Designing a minibinder against a DUF35 protein

A tryptophan, the only one in the target, sits in a loop at a binding site built from strands and their connecting loops. The target is a DUF35 domain-containing protein from a Rhodobiaceae bacterium, possibly just one domain of it.

Target sequence: MDILQVYKCVKCSKETFPQKLICNNCGSIDFIMINSEHAIVEETSIIRHMLGSKDWKPRKIGSVRTNKGVLLTVGLSDEIVSGDKIILFQKDGAILGRKE

Starting 69-residue binder: HNFFDSLSPKEKKVFRKLYRRFIKRFGIDPEDFENIIKLFRRLIDEEDDDESVLQQFASAFKFFFNDSQ

Structures and outcomes are computed rather than measured, with each effect resting on how a predicted interface is rated. Mutations are always in the binder, and each mutant is made from and compared with the running best.

1. What does F63->Y do in helix 3? Prediction: the ranking is unchanged. Both rings rest against target R59, I61, G75 and L96. Tyrosine gains a hydrogen bond to the target K60 backbone, but the backbone bond to target R59 disappears.

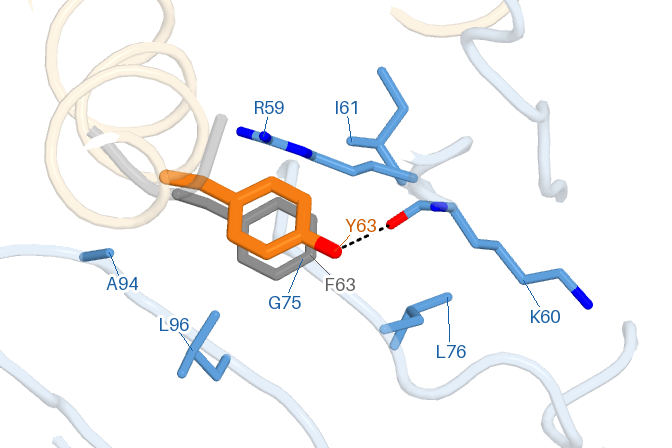
F63->Y near target R59, K60, I61 and L96, with the old side chain gray, the new one orange and target residues blue. These views use one predicted model apiece and draw its polar contacts as dashes; the text follows the consensus of the predictions, so the two can differ.

2. How does the loop mutation I28->F fare? Prediction: it is tolerated. The ring keeps isoleucine's contact with target M50 and also reaches target I47. Binder F64 loses that same I47 contact, so one may simply replace the other.

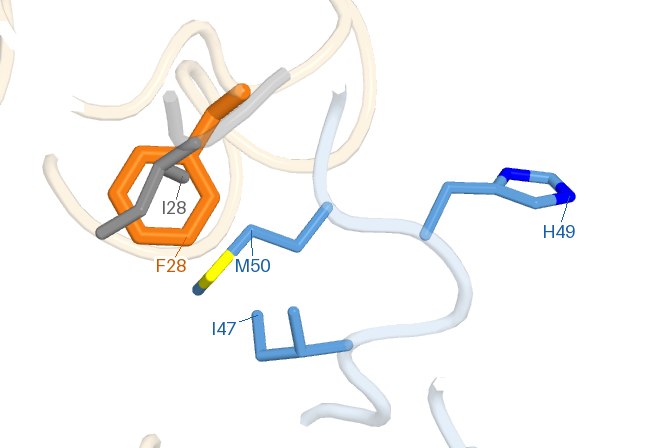
I28->F beside target I47, H49 and M50.

3. What follows from K38->N + Q56->I? Prediction: the mutant ranks about level. Position 38, in helix 2, goes from no steady contact to grazing target E43. In helix 3, Q56 hydrogen-bonds to the backbone of target F17, L71 and T73. Isoleucine cannot, but its packing against target F17, P18 and T73 may compensate.

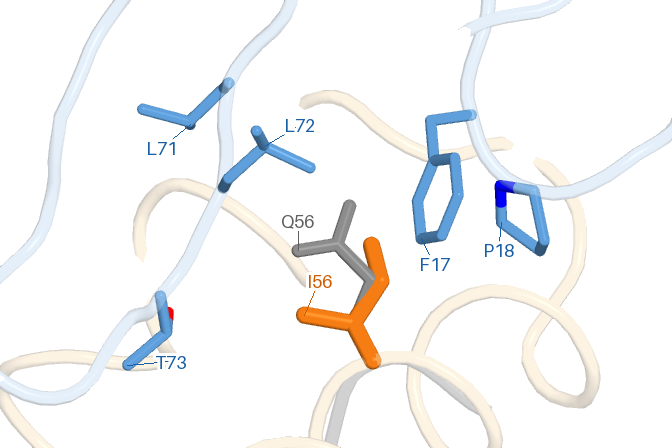
Q56->I among target F17, P18, L71 and T73.

4. What about L39->V + S59->M? Prediction: binding is stronger, and this becomes the running best. In helix 2, valine keeps target S45 and I61, leaves E43, and adds G62, S63 and T73. In helix 3, methionine touches target I95 as serine does and extends to F17. Binder N35 and N66 also gain hydrogen bonds. A closer hydrophobic fit is plausible, but neither mutation can be credited alone.

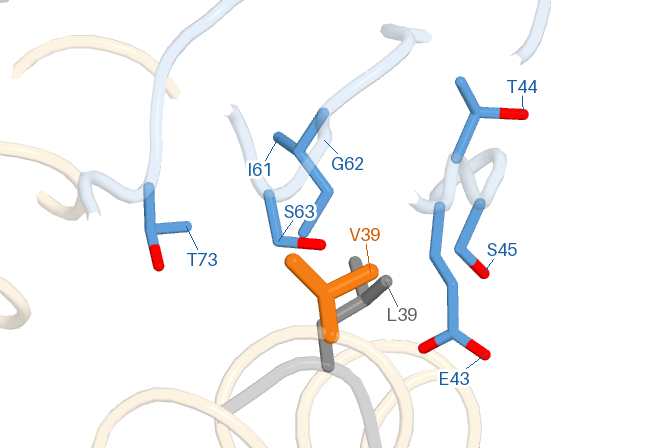
L39->V near target S45, I61, S63 and T73.

5. What does F63->Y do in this new background? Prediction: again the calculation shows no preference. Tyrosine retains the ring's contacts and bonds to the target K60 backbone, while binder N66 loses its bonds to target R59 and D92.

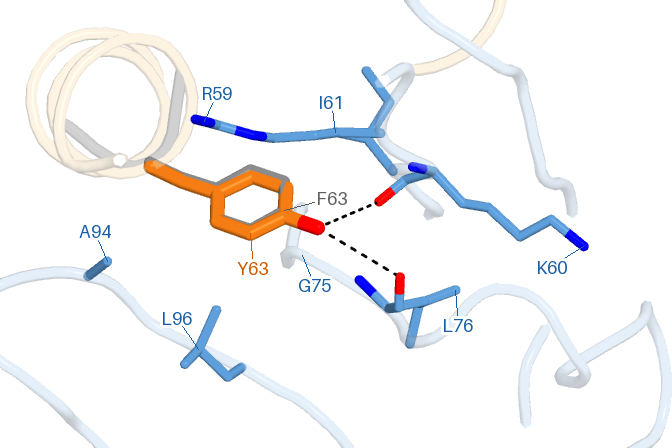
F63->Y with target R59, K60, I61 and L96.

6. How is R42->K received in helix 2? Prediction: it is tolerated. Arginine forms salt bridges with target E42 and E43 but lies near the positive target R65. Lysine keeps only the E42 bridge and avoids that like charge, perhaps an even trade.

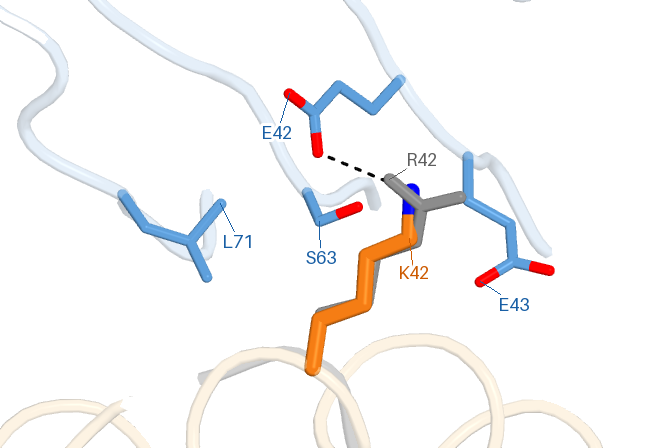
R42->K near target E42 and E43.

7. What is the effect of E46->W + E47->I? Prediction: it is severely damaging, and the pair is discarded. E46, in helix 2, forms a salt bridge with target R65 and leans on target L71, while loop residue E47 pairs with target K20. The mutant cannot be placed reliably, so its contacts are unknown. Lost charge pairing or tryptophan's bulk could be responsible.

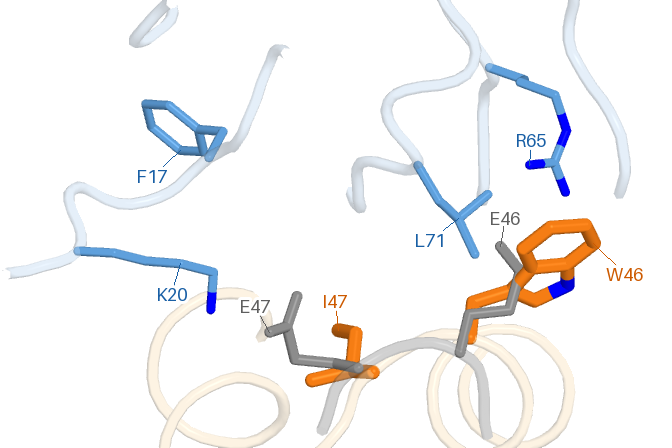
E46->W + E47->I with target F17, K20, R65 and L71.

8. What happens with E47->Q? Prediction: the ranking holds steady. The salt bridge to target K20 becomes a hydrogen bond, and binder D48 and D49 form their own bridges to that lysine. These neighbors appear to cover for the missing charge.

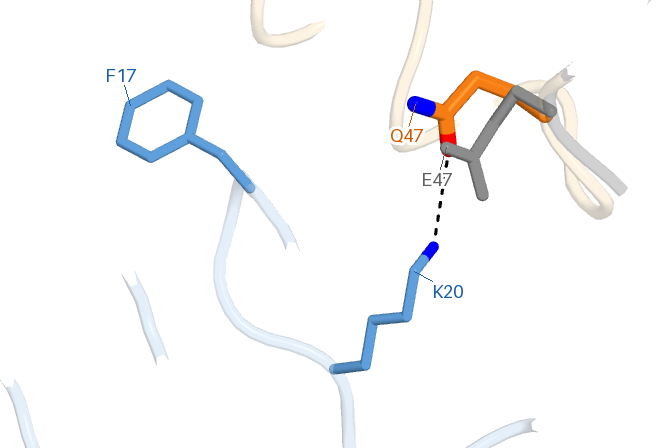
E47->Q beside target F17 and K20.

9. Does the loop mutation D29->E matter? Prediction: it is neither favored nor disfavored. Aspartate only brushes target H49 and L51. The longer glutamate settles against H49 without evident benefit.

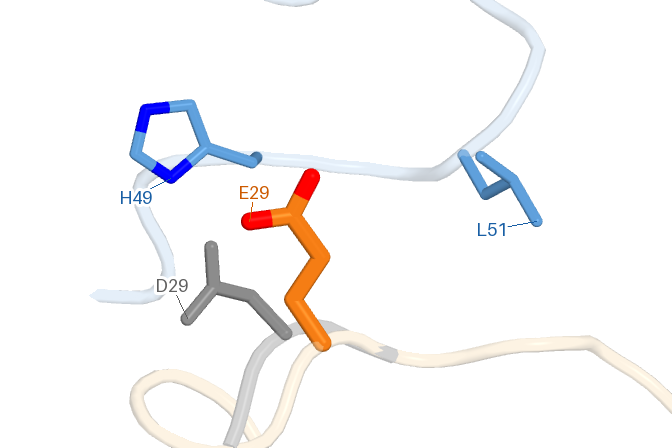
D29->E near target H49 and L51.

10. How does N66->Q rank, in the loop after helix 3? Prediction: about the same. Asparagine hydrogen-bonds to target R59 and D92, whereas glutamine has no lasting contact, suggesting that those bonds contribute little.

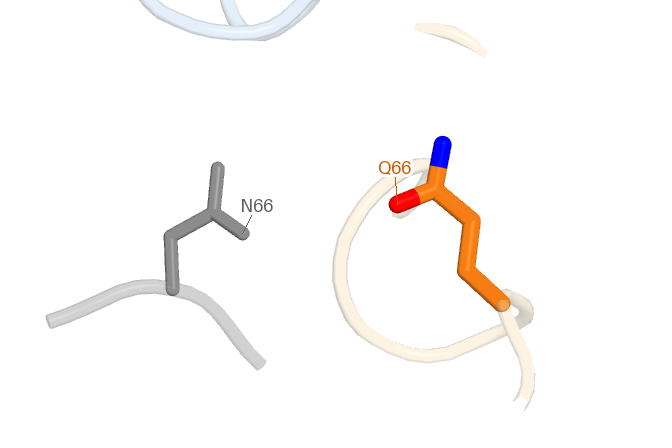
N66->Q with the old binder laid onto the new pose and no target residue close enough to draw.

11. What comes of I28->V + Q56->L? Prediction: the pair is tolerated. Valine still touches target M50. Leucine gives up glutamine's hydrogen bonds to the target backbone, keeps the packing on target F17 and L72, and adds P18. Nonpolar contact again seems an adequate substitute at position 56.

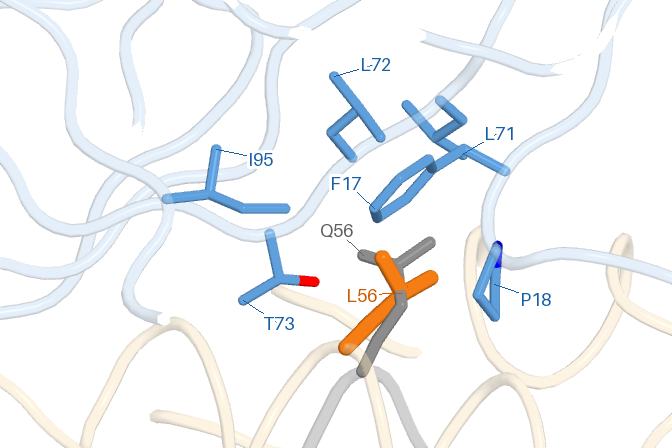
Q56->L among target F17, P18, L72 and T73.

12. And R42->S? Prediction: binding is essentially unchanged. Serine merely grazes target L71, losing both the bridges to target E42 and E43 and the likely repulsion from R65. As with lysine, the electrostatic changes may cancel.

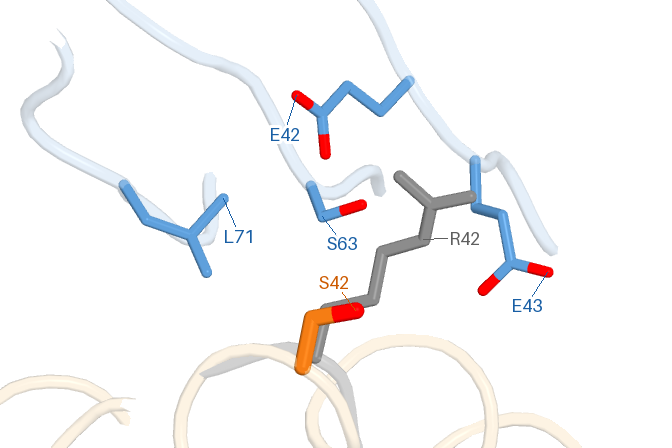
R42->S near target E42, E43 and L71.

13. What does F64->T do in helix 3? Prediction: the mutant ranks alongside the running best. Phenylalanine lies against target M50 and I61 and makes backbone bonds to target W56 and R59. Threonine only packs against W56. New links from binder D29 to target H49 and binder D67 to target R59 may offset the loss.

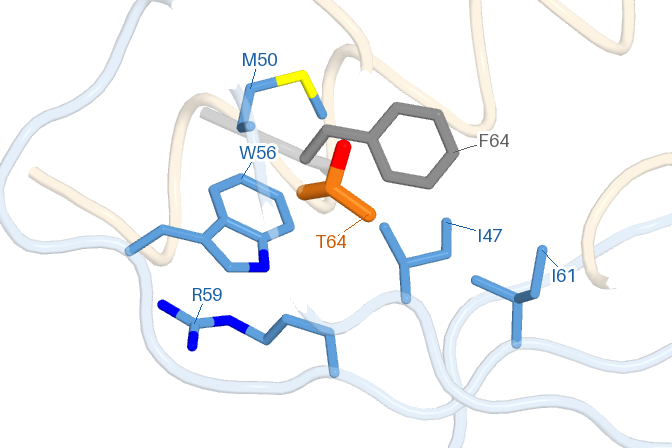
F64->T with target M50, W56, R59 and I61.

14. How does A60->L fare in helix 3? Prediction: it is favored by the calculation and joins the running best. Alanine has no steady target contact, while leucine reaches target I61 and V74. It probably fills spare room against these hydrophobic strand residues, outweighing binder Q56's lost bond to target F17.

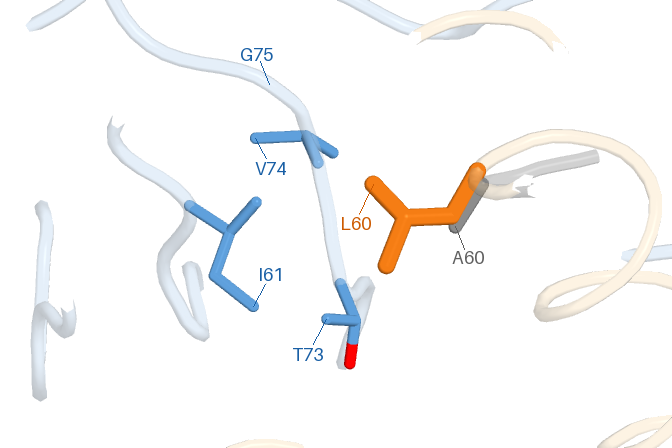
A60->L near target I61, T73 and V74.

15. What results from F40->S in helix 2? Prediction: the mutant binds more tightly and becomes the running best. A ring resting on target T73 gives way to a hydroxyl that hydrogen-bonds to it. Binder I36, V39 and D48 gain contacts with target I61, S63 and N24 respectively, while binder N35 loses its hydrogen bonds. The small polar residue may both suit threonine and let the helix reseat.

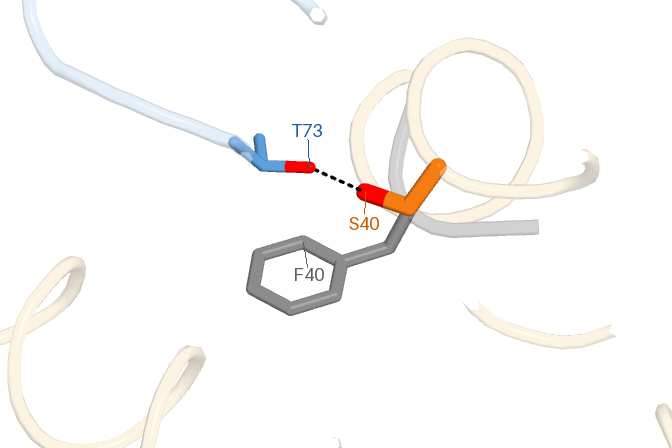
F40->S beside target T73.

16. What about K62->T in helix 3? Prediction: binding is weaker, so lysine stays. Its long chain lies against target G93, where threonine makes no lasting contact. Binder M59 also loses target I95, and binder F63 loses target R59. Despite some new contacts, this stretch of helix seems to sit less well.

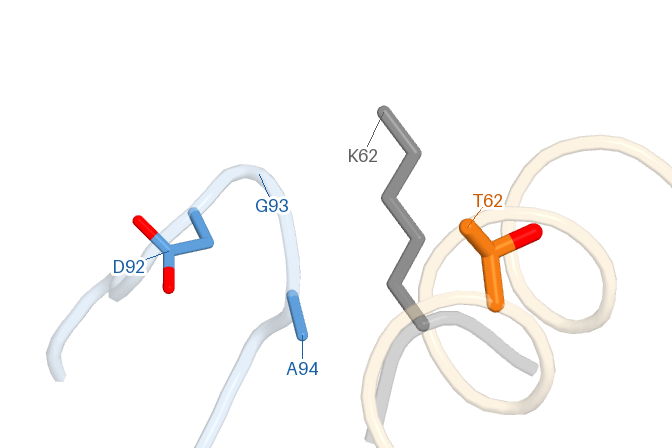
K62->T near target D92, G93 and A94.

17. How does the loop mutation D67->F rank? Prediction: level with the running best, and it is not kept. Aspartate has no steady partner, whereas phenylalanine meets target K91, D92, A94 and L96 and makes a backbone bond to R59. The contacts do not explain why this brings no gain.

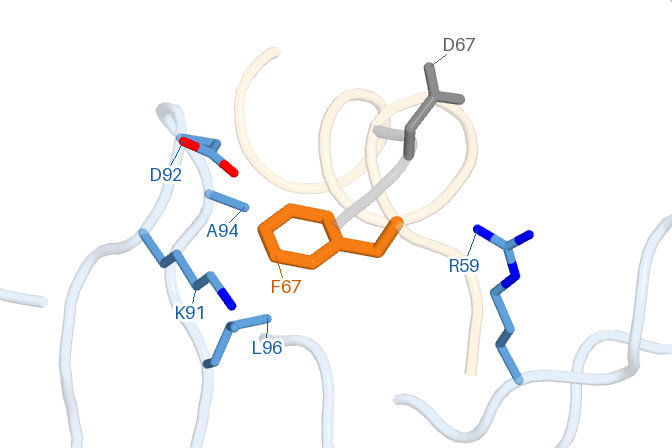
D67->F with target R59, K91, D92, A94 and L96.

The best design overall carries L39->V + F40->S + S59->M + A60->L. It ranks far higher than the start, with a confidently predicted interface.

Final sequence: HNFFDSLSPKEKKVFRKLYRRFIKRFGIDPEDFENIIKVSRRLIDEEDDDESVLQQFAMLFKFFFNDSQ

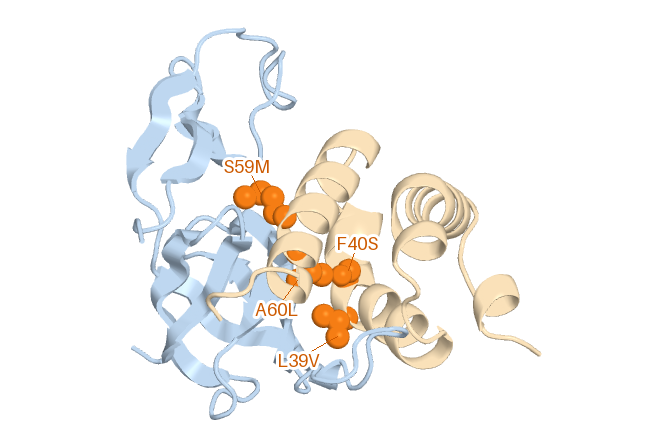
The whole final complex, with the target pale blue, the binder pale orange and side chains that differ from the start as orange spheres.

What does this target want from a binder? The predictions favor hydrophobic coverage of its strands by helices 2 and 3. Leucine at binder position 60 suits target I61 and V74. Valine at 39 and methionine at 59 are favored as a pair, covering target S45, G62 and S63 on one side and F17 and I95 on the other. Either phenylalanine or tyrosine serves at 63, against target I61 and L96. Facing target T73, position 40 does better with a small hydrogen-bonding serine than with phenylalanine.

Around this core, the predictions favor keeping the long lysine at binder position 62 and acidic or polar partners for target R65 and K20. Avoid threonine at 62 and the hydrophobic combination E46->W + E47->I. Binder positions 28, 29, 38, 42, 56, 64, 66 and 67 tolerate the substitutions tried, some only tested in pairs, but none of these brings a predicted gain, even where contacts are added.